# Fitting a nanobody to thiamine biosynthesis protein S

The surface this nanobody covers is a patchwork of helix and loop, where a tyrosine and a phenylalanine sit side by side, with glutamates and a proline nearby. It belongs to thiamine biosynthesis protein S from red algae (Rhodophyta). Every structure and binding effect described here is computed rather than measured.

Target sequence: MNYLYLKIAGMNISCKTESKKISVEINGESFNCVSPISLYSLLEYLDFNISTVIIEHNATIISHENLYFVELKNNDKVEVVTIVGGG

Starting nanobody: EVQLVESGGGLVQPGGSLTLSCAASGFSLEYSRSAWYRQAPGKKRELVAGINRNGSKDYADSVKGRFTISRDNAKNSVYLQMNSLRAEDTAVYYCAAKDMSIDGDDGDIYWGQGTLVTVSS

Predicted starting complex, target first:
């Protein structure tokens, strides 16, 4: 139940996720953004060249192919490290 | 059983158009993050376009302005409209989705088997 016709007193909440503000730390700096947002989308917004970096999300390396499916949560920590080996 | 089934691929001339379709079963695309990927021979599979559960969209730079992703929640399907096709768009196109409706940050990414698009004279 969502915004269609089932506007209960309040939201039809149990099955609908509202947009919310979150804070994500990237390379030690905090950024505010609106959830839901993928790691791919945030890095593109911040103008990182994804093809030239290694990305860790909460201490897990995320392959470039999977970045779009990482949904950011409040207080997530991201490290972006430049690949210097000629890539 | 969860399935993603792509269709609509084929042979098209440069400058032409195709519409790819992806029908999902066993889960709802309305509450999923969905995407189209492509893989050309000898290349890594790359994101082409994505659509979030709130309808926001992302595109690879190489396809911006030419391709459009959309979702039809009633048909539980995601589409990729491809216009102004070029030879470099030749690839196998894959539909992918992750169900975000339930807490499961370890949830699987589901992939279709792919549909071939060939752009050639």
């Amino acid at each position: 139940m969502n915004y269609l016709y089932l506007k209960i007193a309040g939201m039809n909440i149990s099955c609908k996720t509202e947009s919310k503000k979150i804070s994500v730390e990237i390379n030690g700096e905090s950024f505010n953004c609106v959830s839901p947002i993928s790691l791919y989308s945030l890095l593109e917004y911040l103008d990182f060249n994804i093809s030239t970096v290694i990305i860790e999300h909460n201490a897990t390396i995320i392959s470039h192919e999977n970045l779009y499916f990482v949904e950011l949560k409040n207080n997530d920590k991201v490290e972006v490290v430049t690949i210097v080996g000629g890539g | 059983e969860v399935q993603l089934v792509e269709s609509g691929g084929g042979l098209v001339q440069p400058g032409g158009s195709l519409t790819l379709s992806c029908a999902a079963s066993g889960f709802s695309l309305e509450y999923s993050r969905s995407a189209w990927y492509r893989q050309a021979p000898g290349k890594k599979r790359e994101l082409v376009a994505g659509i979030n559960r709130n309808g926001s969209k992302d595109y690879a730079d190489s396809v911006k302005g030419r391709f459009t992703i959309s979702r039809d929640n009633a048909k539980n399907s995601v589409y990729l409209q491809m216009n102004s096709l070029r030879a470099e768009d030749t690839a196998v196109y894959y539909c992918a989705a992750k169900d975000m409706s339930i807490d499961g940050d370890d949830g699987d990414i589901y992939w279709g088997q792919g549909t071939l698009v060939t752009v050639s004279s």

Residues are numbered sequentially along each chain, not by an antibody scheme. Each variant is built from, and compared with, the best so far: the working design.

## R53W

Swapping arginine for tryptophan in CDR2, the second binding loop, is predicted to boost binding. Both residues rest on target P36, but the salt bridge to target E71 disappears, as do contacts from binder N52 and N54 to P36. These losses leave the gain unexplained. W53 enters the working design.

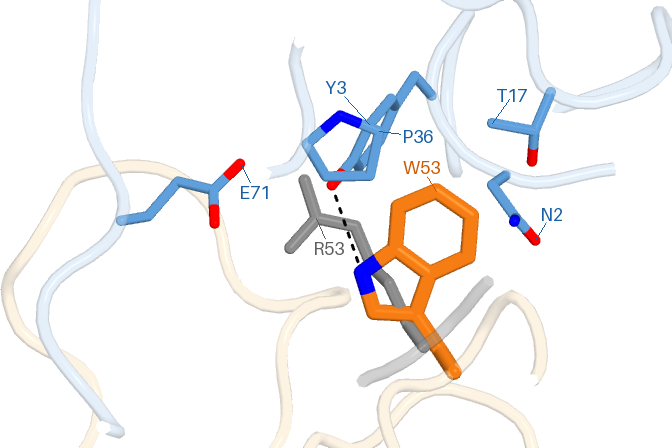
R53W near target P36 and E71, with the old side chain gray, the new one orange and target residues blue. Here and below, any dashes link polar atoms that lie close in one sampled model; the text counts only contacts that most of the models share.

## S101R

S101R, in CDR3, leaves computed binding about level. Neither side chain holds a lasting contact with the target, although binder K98 loses a hydrogen bond to target F69 and binder M100 leaves target E71. Serine stays.

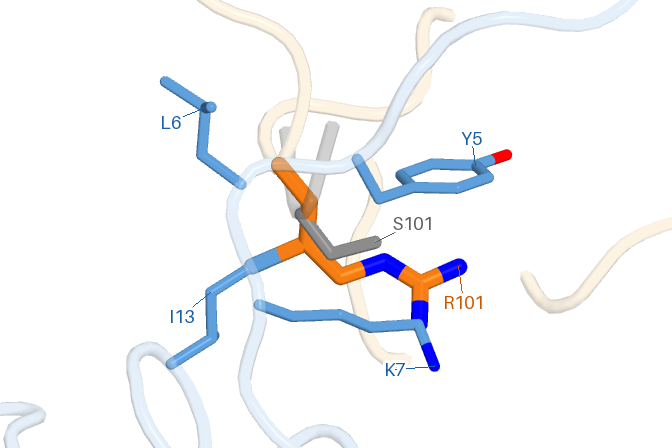
S101R near target Y5, L6, K7 and I13.

## A35L

With A35L in CDR1, the variant ranks far lower. Alanine sits against target Y68, whereas leucine yields no reliable model of the complex. There is probably too little room for a larger side chain.

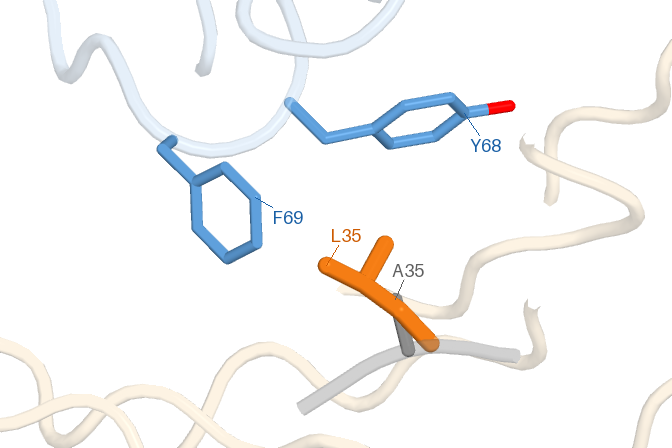
A35L beside target Y68 and F69.

## N52Q and D103M

Pairing N52Q in CDR2 with D103M in CDR3 makes a poorer predicted binder. Glutamine, like asparagine, only grazes target P36 and Y68, adding a light touch on I37. Methionine brushes target Y5, where aspartate had no stable partner. Neither swap can be singled out as the cause.

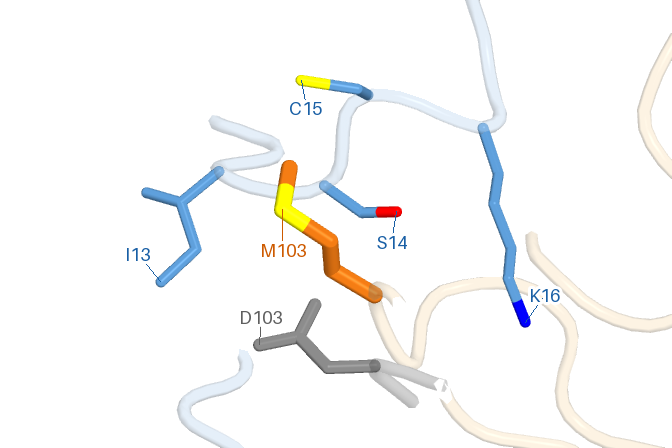
D103M near target I13 through K16, with the old binder laid onto the new pose.

## I102Y

Tyrosine in place of CDR3's I102 ranks about the same. The ring reaches target Y3, while isoleucine had no persistent contact, but an added contact need not be an advantage. The swap is left out.

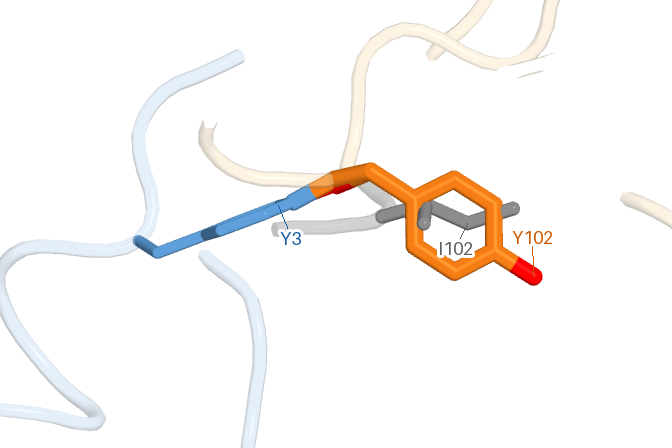
I102Y beside target Y3.

## D58P

Computed binding goes down with D58P in CDR2. Proline still lies against target Y68 but cannot make aspartate's hydrogen bond to target S41. That loss is a plausible cause, as is proline's constraint on the backbone.

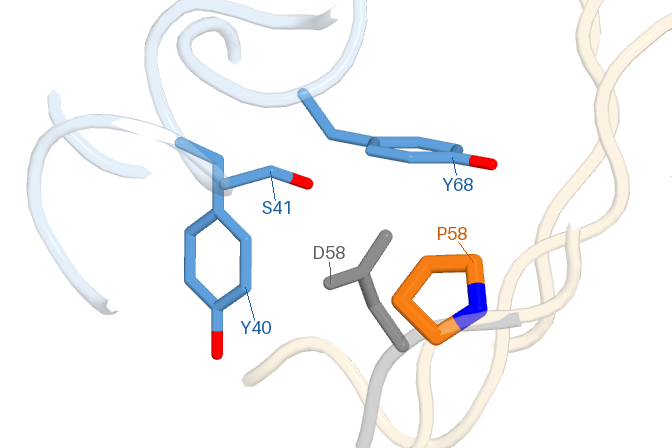
D58P near target Y40, S41 and Y68.

## D103I

D103I is predicted to diminish binding sharply, and the variant has no dependable placement on the target. Aspartate makes no consistent contact, so the interface offers no explanation. Both variants with a hydrophobic residue here fare worse, hinting that CDR3 prefers a polar one.

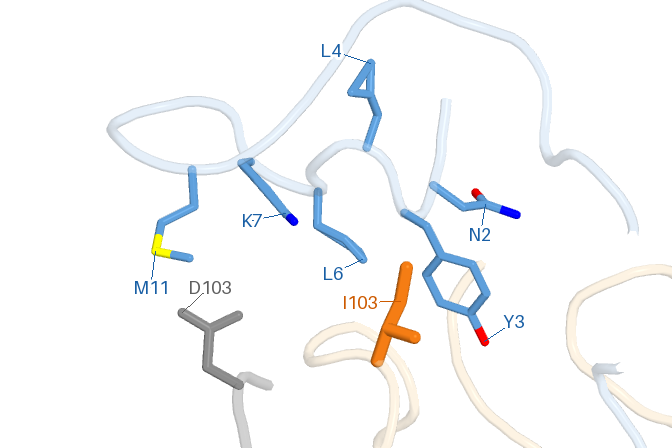
D103I laid onto the earlier design's pose, near target Y3, L4, L6 and M11.

## S32A and W53Y

Combining S32A in CDR1 with W53Y in CDR2 gives a better predicted binder. Y53 keeps tryptophan's contact with target P36, leans on target K16 and hydrogen-bonds to target E71. A ring tipped with a hydroxyl suits this mix of nonpolar surface and charge.

Position 32 has no regular target partner before or after. Tyrosine therefore looks the likelier contributor, but the two swaps are not tested apart. Both join the working design.

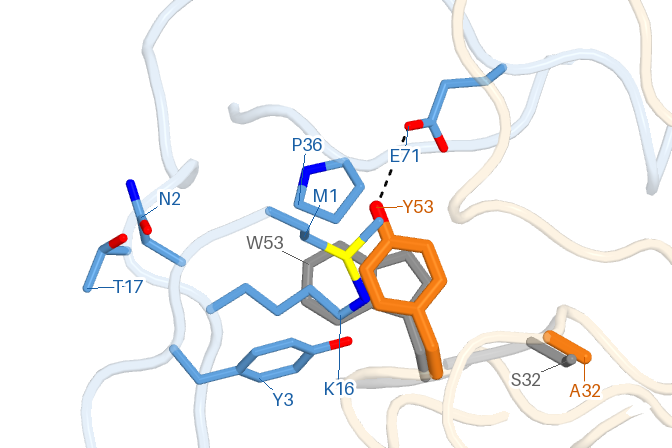
W53Y and S32A, with target K16, P36 and E71 among the residues drawn.

## G104D

G104D in CDR3 makes little difference to predicted binding. Glycine skims target K73, and aspartate forms no steady contact despite its complementary charge. Glycine remains.

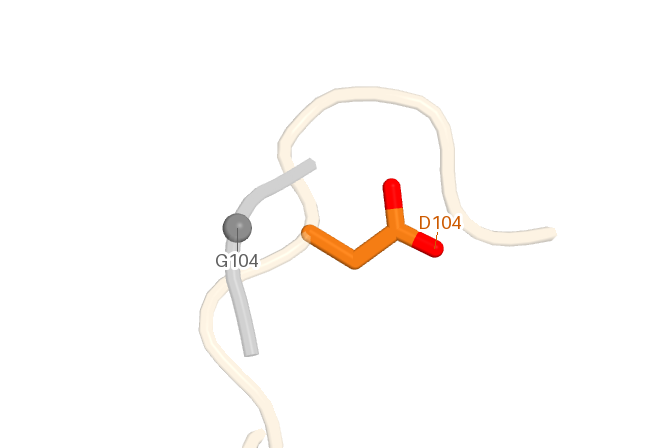
G104D, with the old binder laid onto the new pose and no target residue close enough to draw.

## G50M

A far poorer predicted binder results from G50M in CDR2. Glycine just reaches target Y68, and with methionine no convincing complex emerges. Having no side chain here may be what leaves space for the target's ring.

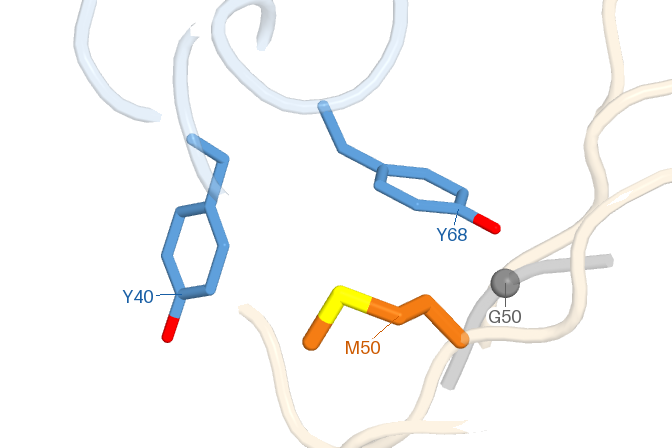
G50M near target Y40 and Y68.

## I51W

Next door, I51W sends computed binding steeply down. The backbone hydrogen bond to target Y68 survives, but binder Y53 loses its contact with target P36 while binder N54 gains one. The bulky ring may be rearranging CDR2, though these modest changes do not fully account for the drop.

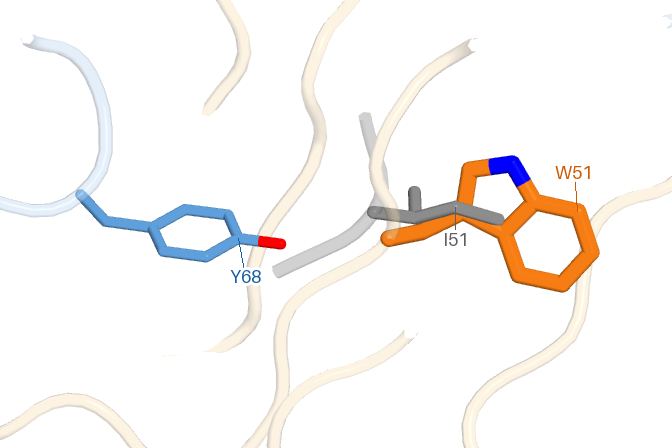
I51W beside target Y68.

## I102Y alongside A32 and Y53

Applied to the current working design, I102Y ranks higher. Where isoleucine had no lasting partner, Y102 makes a backbone hydrogen bond to target K16. Elsewhere, binder Y31 settles onto target A9 and G10, and binder Y53 onto target I13.

These target residues are all helical, which suggests that the swap helps seat the loops along that stretch. The same swap was neutral before S32A and W53Y, so its value appears to depend on its surroundings. Y102 is carried forward.

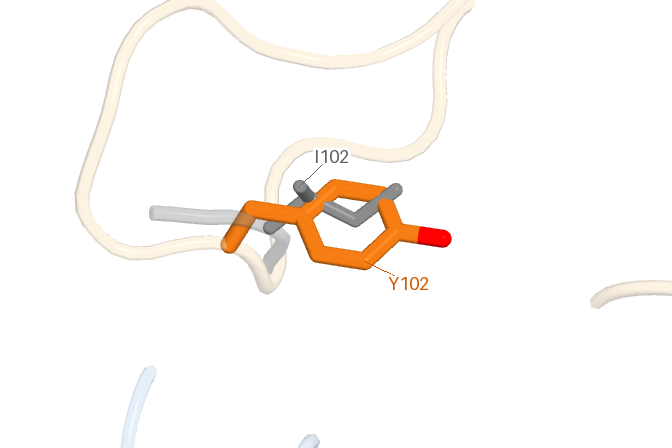
I102Y, with the old binder overlaid on the new pose and no target residue near enough to show.

## A35V and G50K

Together, A35V and G50K are predicted to diminish binding greatly, leaving no trustworthy bound structure. The original alanine presses on target Y68 and the glycine grazes it. Either swap could be responsible, and crowding would fit the earlier results at both positions.

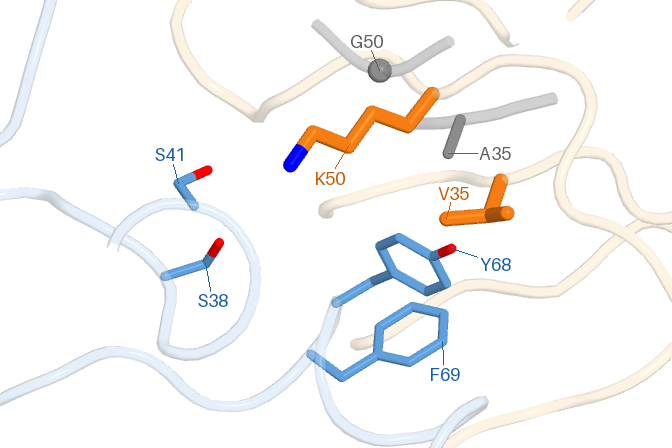
A35V and G50K near target S38, S41, Y68 and F69.

## R33H and S101G

The variant carrying R33H in CDR1 and S101G in CDR3 ranks much lower and cannot be placed with confidence. In the working design, R33 lies across target S38, Y68, F69 and E71, hydrogen-bonding to the Y68 backbone and forming a salt bridge with E71. Binder S101 now nestles against target A9 and I13, with a backbone hydrogen bond to N12.

Histidine lacks arginine's reach and dependable charge, and glycine may loosen the loop. Their separate effects are unknown.

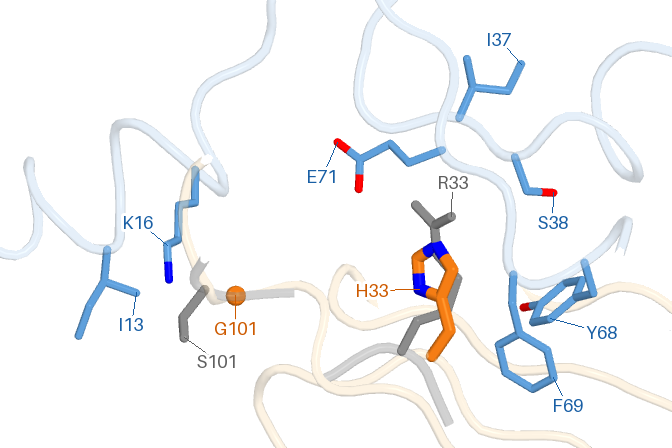
R33H and S101G with target I13, S38, Y68, F69 and E71.

## S101R alongside A32, Y53 and Y102

This time, computed binding goes down with S101R. Serine's contacts with target A9, N12 and I13 give way to a faint touch on target Y3. The nanobody shifts, and its Y31 leaves target A9, G10 and I13. A new salt bridge from binder D103 to target K73 does not make up the difference. Arginine was tolerated when position 101 was unengaged, but now seems too large for its place against the helix.

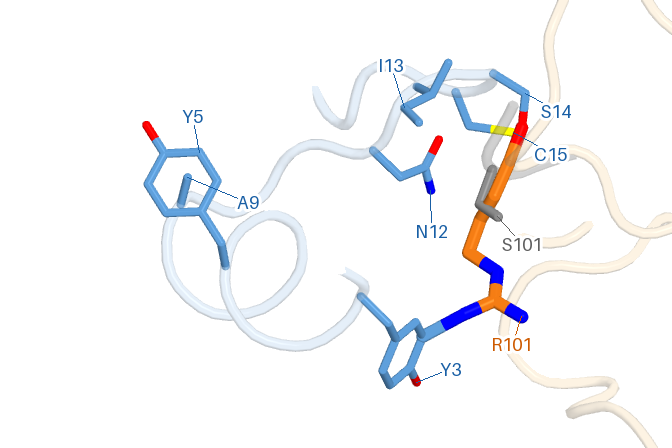
S101R near target Y3, A9, N12 and I13.

## M100R

M100R, also in CDR3, is a much poorer predicted binder. Methionine rests on target E71 and makes a backbone hydrogen bond to target K16, while arginine scarcely meets E71 despite their opposite charges. The binder moves, taking its Y31 off target A9 and G10 and its Y53 off target I13. Extra positive charge near K16 may be unwelcome.

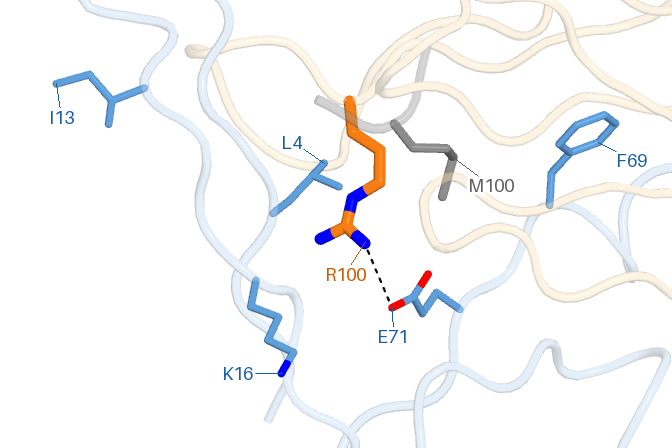
M100R near target I13, K16, F69 and E71.

## What this target wants

The best design overall carries S32A, R53Y and I102Y. It ranks far higher than the start, and its interface is modelled with confidence.

Final sequence: EVQLVESGGGLVQPGGSLTLSCAASGFSLEYARSAWYRQAPGKKRELVAGINYNGSKDYADSVKGRFTISRDNAKNSVYLQMNSLRAEDTAVYYCAAKDMSYDGDDGDIYWGQGTLVTVSS

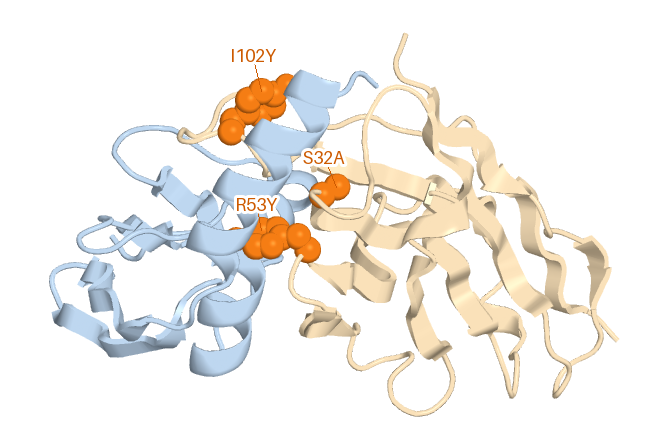
The whole final complex, with the target pale blue, the binder pale orange and side chains that differ from the start as orange spheres.

The predictions favor a close fit around target Y68 and F69: small residues at binder positions 35 and 50, a long, positive R33 reaching target E71, and a hydrogen-bond acceptor at 58 for target S41. The binder's framework residues Y37, R45, L47 and W111 extend this patch toward target E65 and Y40, though no variant tests them.

They also favor engaging the target's helical stretch from A9 to K16. Binder Y31 and Y53 supply aromatic surface, with Y53 also reaching target P36 and E71. In CDR3, an uncharged M100, a compact S101 and Y102 hold on through backbone hydrogen bonds.

The models disfavor added bulk at binder positions 35, 50 and 51, proline at 58, hydrophobic residues at 103, and arginine at 100 or 101 once CDR3 lies against the helix.